Mutating a minibinder against a CheW-like domain-containing protein

The target is a CheW-like domain-containing protein from Acidobacteriota.

Target sequence: MNELTGDGILIFSLDDEHYAISVKQISSISDSLQVAWLPKSPAWLAGITYFQSEIIPVINLRAIWKKSDSSSPVKSRFIIVESDESMSALQVDKLCEISQITDWEAKSDLIGQVAQASYNQNPLFLIDVRKLVSSLSLL

Starting binder sequence: GKTLTATATSKDPNGTILVKFPDGKYALKLDAKQEMAVLIPLDDDDNILSDAYYGEAEKISDTEYEVTAENADGDKQVVTVTL

All structures and outcomes here are computed, so each verdict rests on a predicted interface and not on a laboratory measurement.

If we make Leu28→Tyr and Asp46→Trp together in the binder, do we lose affinity? Yes, predicted affinity falls, and we keep the starting design. The binder's Leu28, on strand 2, only grazes target Ile55, while its loop residue Asp46 rests against target Tyr50. With the two larger aromatic side chains, the binder cannot be placed reliably on the target, and we cannot tell which mutation is responsible.

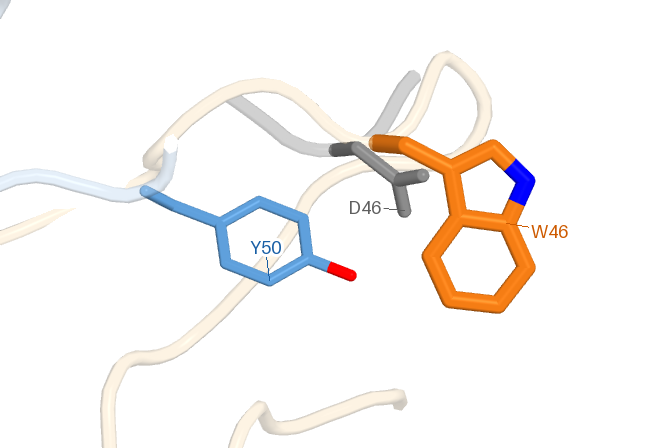
Asp46→Trp beside target Tyr50, with the old side chain in gray, the new one in orange and the target's residues in blue. These views use one predicted model apiece and draw its polar contacts as dashes; the description keeps to bonds found in a majority of the models.

What verdict would you give Asp31→Phe with Ile40→Leu? Very favourable: predicted binding rises sharply, and both mutations carry forward. On strand 3, Leu40 keeps the isoleucine's contacts with target Ile48 and Ile55 and also reaches Tyr50, although binder Val38 loses touch with target Ile48. Position 31, on strand 2, makes no consistent contact before or after. Leucine may fit this hydrophobic patch better, but neither mutation can take the credit alone.

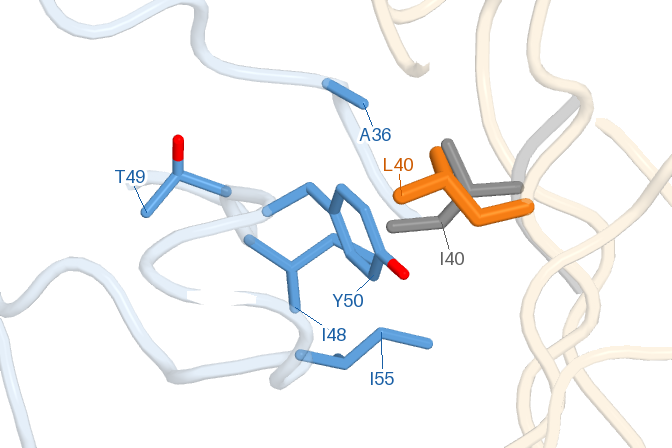
Ile40→Leu among target Ile48, Tyr50 and Ile55.

Where does Leu42→Ile stand relative to the best design so far? About level in predicted binding, so Leu42 stays. Both side chains lie against target Tyr50 from strand 3, which suggests that this spot tolerates a change in branching when size and hydrophobicity are preserved.

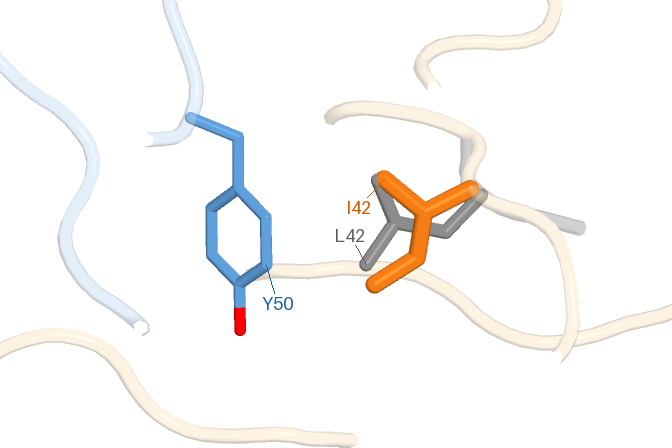
Leu42→Ile next to target Tyr50.

Does Leu40→Trp cost us affinity? Yes, predicted affinity falls steeply, and Leu40 is retained. The tryptophan still meets target Ile48 and Ile55, but trades Tyr50 for Ala36 and Thr49. The binder shifts, its Thr16 losing a hydrogen bond and packing with target Glu54, and its Ala27 leaving target Ile55. The double ring is probably too bulky for the original arrangement.

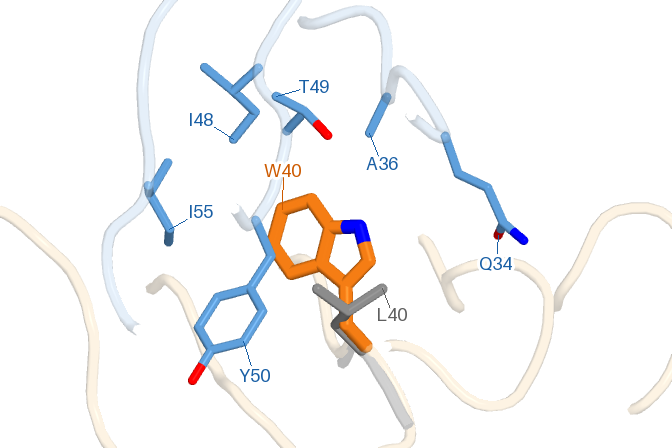
Leu40→Trp near target Ala36, Ile48, Thr49, Tyr50 and Ile55, with the old binder laid onto the new pose.

How would you judge Lys29→Ile? Strongly unfavourable: modelled binding drops a long way, so we keep the lysine. Lys29, on strand 2, lies against target Ile55, whereas the isoleucine candidate has no dependable placement. Lysine offers a long, flexible hydrocarbon stem with a polar tip, and a short, branched side chain may be a poor substitute even beside a hydrophobic partner.

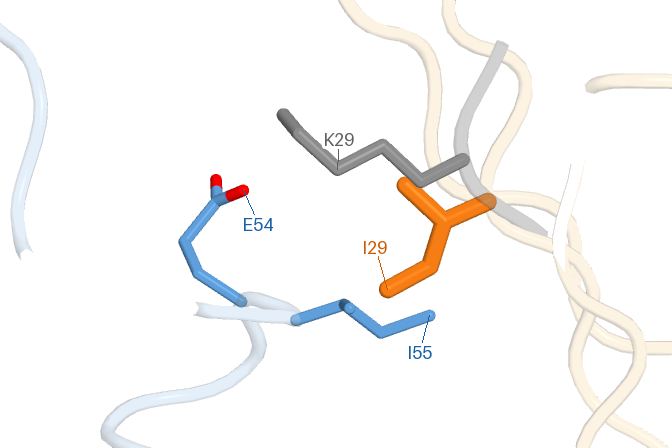
Lys29→Ile near target Glu54 and Ile55, with the candidate laid onto the earlier design's pose.

Where would you place a candidate carrying Ala27→Lys and Glu70→Arg? Behind the best design so far in predicted binding, so neither is kept. On strand 2, Ala27 nestles against target Tyr50 and Ile55, and lysine replaces that packing with a hydrogen bond to Tyr50. Position 70, on strand 5, only brushes target Pro39 either way. The lost packing is a plausible cause, though the two mutations are not separated.

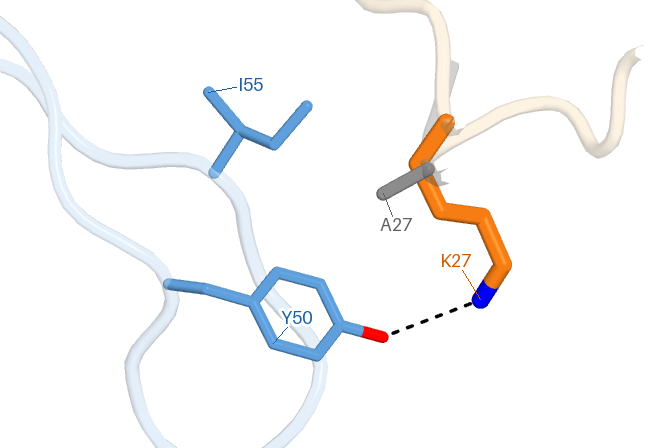
Ala27→Lys beside target Tyr50 and Ile55.

If we make Gly15→Pro, do we lose affinity? No, we are predicted to gain it, and Pro15 joins the best design so far. This loop position hardly touches target Glu54 with either residue. Nearby, however, binder Ser10 gains a hydrogen bond to target Glu54, and binder Lys11 settles against target Glu85. Proline restricts the backbone and may hold the loop in a useful shape, even though binder Asp12 now sits near the like charge of target Glu54.

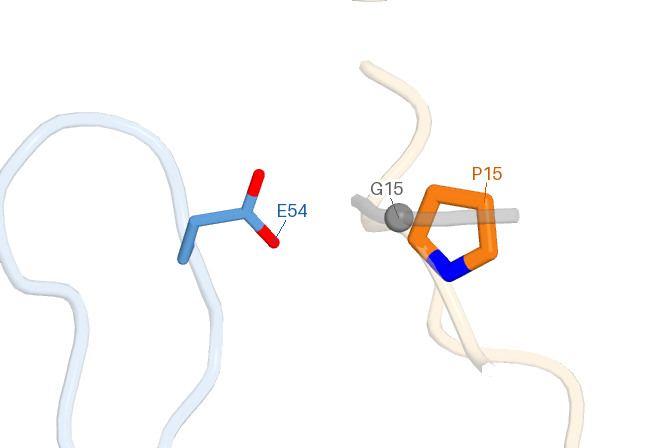
Gly15→Pro near target Glu54.

What is the verdict on Leu18→Ile? Neutral: predicted binding is essentially flat, and Leu18 remains. Both residues only skim target Tyr50 from strand 1, so there is probably little packing to win or lose.

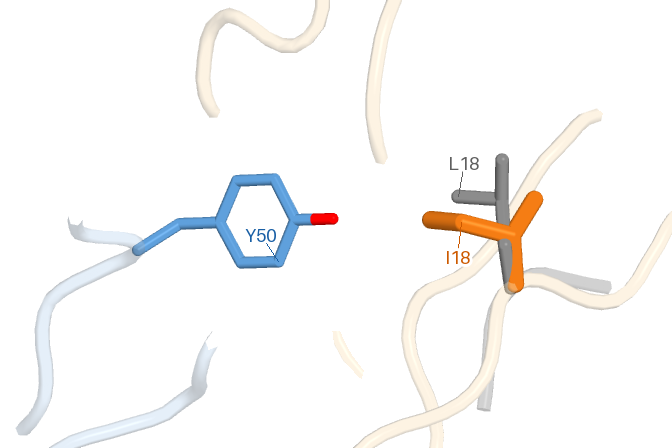
Leu18→Ile near target Tyr50.

How does Leu42→Glu with Tyr54→His compare with the best design so far? It is predicted to fall far behind and is set aside. Beforehand, Leu42 contacts target Tyr50, and Tyr54, on strand 4, covers target Leu38 and Pro39. Afterwards there is no trustworthy pose to inspect. Putting a charge into a hydrophobic contact could be costly, as could shrinking the ring, and this candidate alone cannot distinguish them.

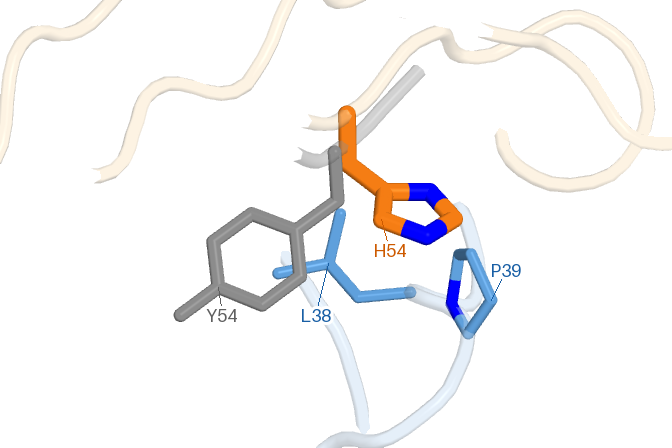
Tyr54→His near target Leu38 and Pro39, with the candidate laid onto the earlier design's pose.

Do we give up affinity with Leu42→Tyr? Yes, the predicted loss is large, and leucine stays. Tyrosine still meets target Tyr50, and new contacts appear elsewhere, including a hydrogen bond from binder Asp12 to target Ser86. However, the binder's own Ile48, in a loop, loses its packing against target Thr49. The larger ring may disturb that neighbouring fit, although the contacts do not account for so large a drop.

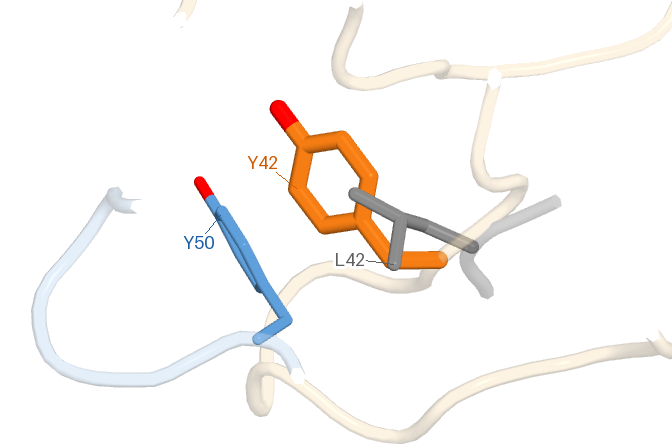
Leu42→Tyr beside target Tyr50.

What verdict does Leu42→Phe earn? Unfavourable: computed binding goes down, and we again keep Leu42. Phenylalanine preserves the contact with target Tyr50, and binder Lys29 gains a salt bridge to target Glu54. Yet binder Asp46 comes away from target Tyr50, and binder Ile48 from target Thr49. Since isoleucine is tolerated and both rings fare worse, position 42 seems to prefer a medium-sized aliphatic side chain.

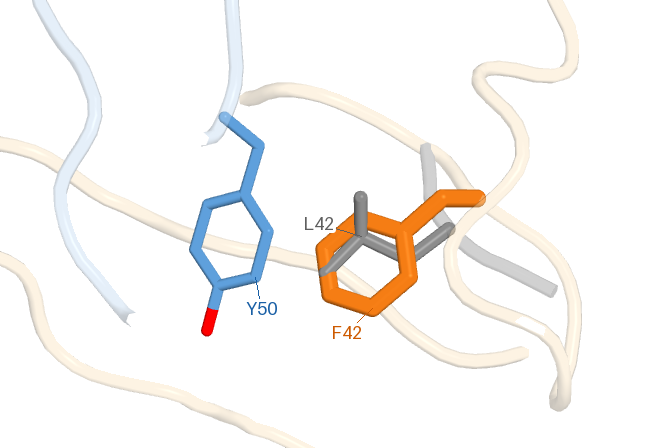
Leu42→Phe beside target Tyr50.

Where does Val38→Tyr stand? Roughly level with the best design so far in the prediction, so it is not adopted. Val38, on strand 3, contacts target Leu38, and tyrosine extends that to target Ile48 and Ile55. Binder Ala52 also gains a backbone hydrogen bond with target Trp37. The added contacts bring no clear benefit, and they do not reveal why.

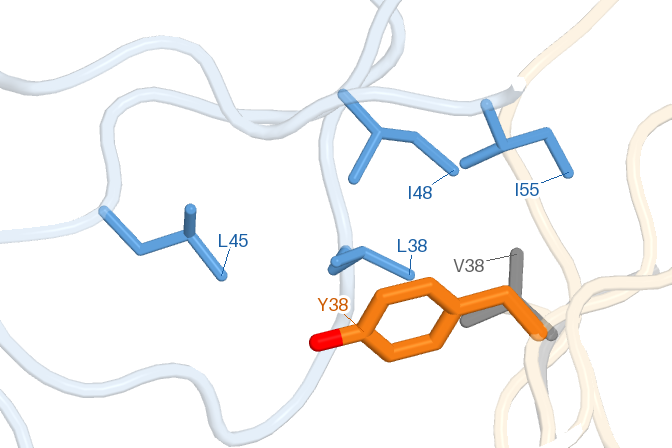
Val38→Tyr among target Leu38, Leu45, Ile48 and Ile55.

If we make Thr7→His, does affinity suffer? No, predicted affinity is about the same, and we stay with Thr7. Neither residue makes a lasting contact with the target from this loop, which probably explains the indifference.

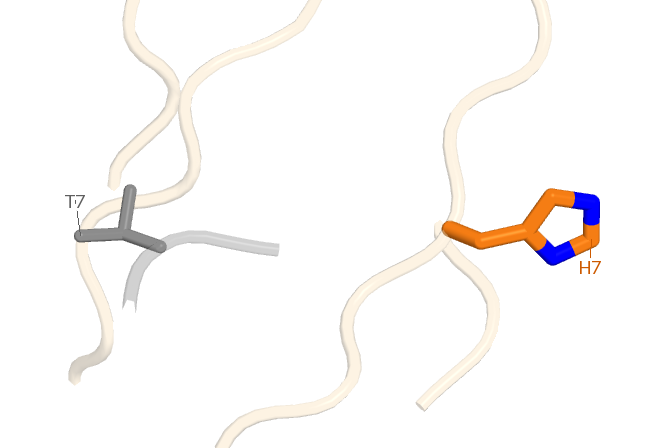
Thr7→His, with the old binder laid onto the new pose and no target residue close enough to draw.

How would you rate Ala52→Tyr? Very unfavourable: predicted binding falls sharply, so Ala52 stays. This loop alanine sits lightly among target Ala36, Trp37, Leu38, Pro39 and Ile48. Tyrosine presses on target Ala36 and hydrogen bonds to the backbone of Trp37, but binder Ile48 loses target Ala36, binder Val38 swaps target Leu38 for other partners, and binder Thr16 loses its backbone hydrogen bond to target Glu54. Alanine's light contacts apparently do not mean there is room for a ring.

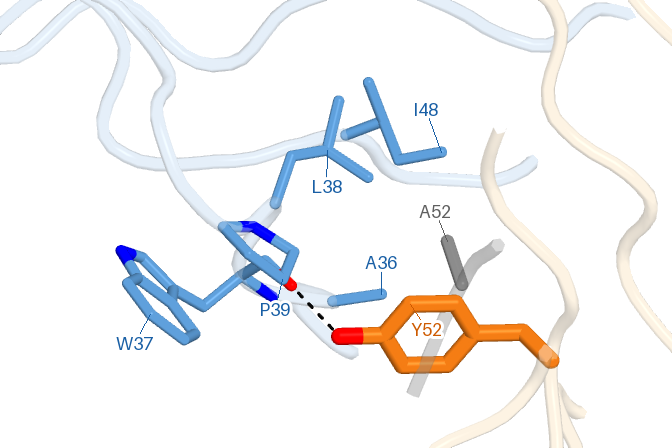
Ala52→Tyr among target Ala36, Trp37, Leu38, Pro39 and Ile48.

Where does Ala27→Leu land against the best design so far? Far behind in predicted binding, and it is dropped. Alanine fits against target Tyr50 and Ile55, while the leucine candidate yields no reliable complex. Together with the earlier candidate containing Lys27, this suggests that space here is tight, even for a hydrophobic replacement.

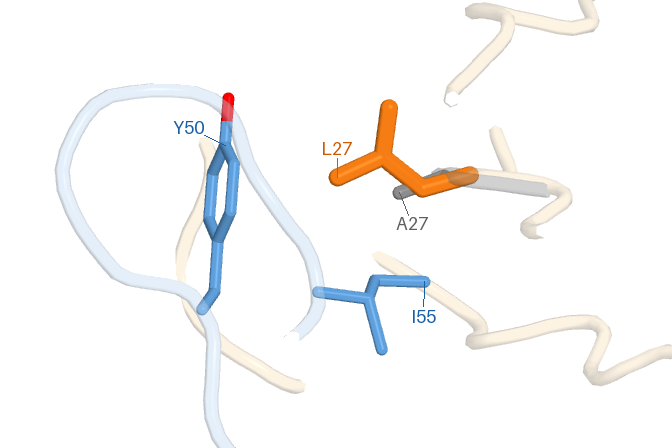
Ala27→Leu beside target Tyr50 and Ile55.

Do we lose affinity by making Val38→Ile? No, predicted affinity rises, and Ile38 carries forward. With one more carbon, it keeps target Leu38 and reaches target Ile48 and Ile55. Binder Asp51 gains packing and Ala52 a backbone hydrogen bond with target Trp37, while binder Phe31 now meets target Leu139. Tyrosine reaches the same partners from position 38 without a gain, so isoleucine's advantage may lie in its compact, nonpolar shape.

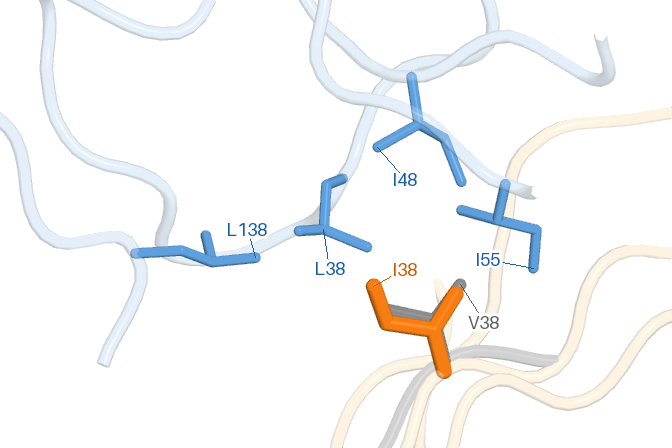
Val38→Ile among target Leu38, Ile48, Ile55 and Leu138.

What verdict would you give Lys11→Arg? Neutral: modelled binding hardly moves, and Lys11 stays. The loop lysine rests against target Glu85, whereas arginine only just reaches it. Both are positively charged, so either the charge is enough or this contact contributes little.

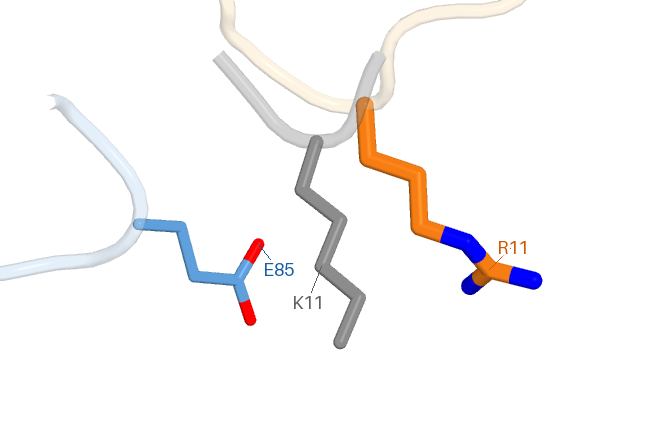
Lys11→Arg near target Glu85.

Where does Tyr54→His stand on its own? About level with the best design so far in predicted binding, so we keep Tyr54. Histidine holds on to target Leu38 and Pro39 and adds a hydrogen bond to the Pro39 backbone. That may offset its losses, as both it and binder Phe31 part from target Leu139, and binder Thr16 loses its backbone hydrogen bond to target Glu54. This points to Leu42→Glu as the likelier problem in the earlier pair, though the binder has since gained Ile38.

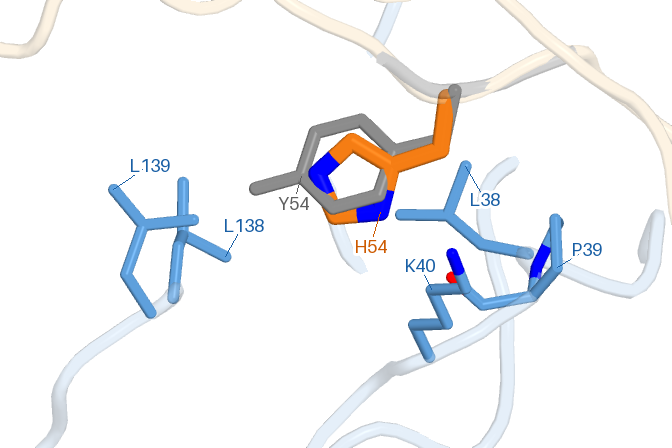
Tyr54→His near target Leu38, Pro39 and Leu139.

The best design overall carries Gly15→Pro, Asp31→Phe, Val38→Ile and Ile40→Leu. It is predicted to bind far better than the start, with a confidently modelled interface.

Final binder sequence: GKTLTATATSKDPNPTILVKFPDGKYALKLFAKQEMAILLPLDDDDNILSDAYYGEAEKISDTEYEVTAENADGDKQVVTVTL

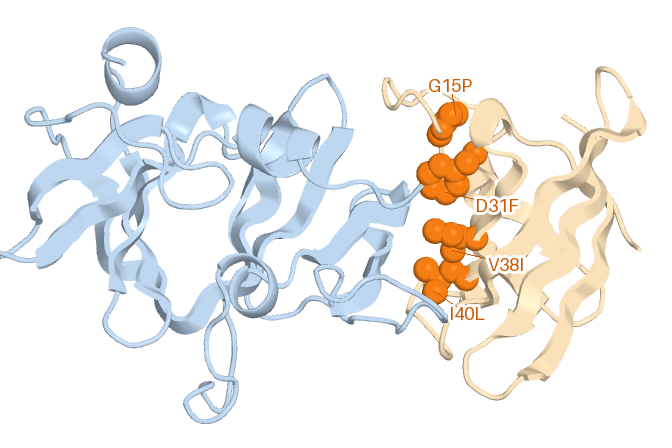
The whole final complex, with the target in pale blue, the binder in pale orange and the side chains that differ from the start as orange spheres.

The predictions favour a binder that covers target Leu38, Ile48, Tyr50 and Ile55 with medium-sized aliphatic side chains: isoleucine at binder position 38, leucine at 40, and leucine or isoleucine at 42. Around these, they favour small alanines at 27 and 52, lysine at 29, and tyrosine or histidine at 54. Binder Phe31 ends up against target Leu138 and Leu139, though its contribution is never separated from that of Leu40.

Modelled hydrogen bonds frame this patch, linking binder Thr16 to target Glu54 and Ile55, binder Ile48 to target Gln34, and binder Asp51 and Ala52 to the backbone of target Trp37. Proline is favoured at binder position 15, probably for shaping its loop. In the binder, the predictions argue against extra bulk at 27 and 52, isoleucine at 29, tryptophan at 40, and aromatic rings or, probably, a negative charge at 42. On this surface, they reward a close fit more than a larger side chain.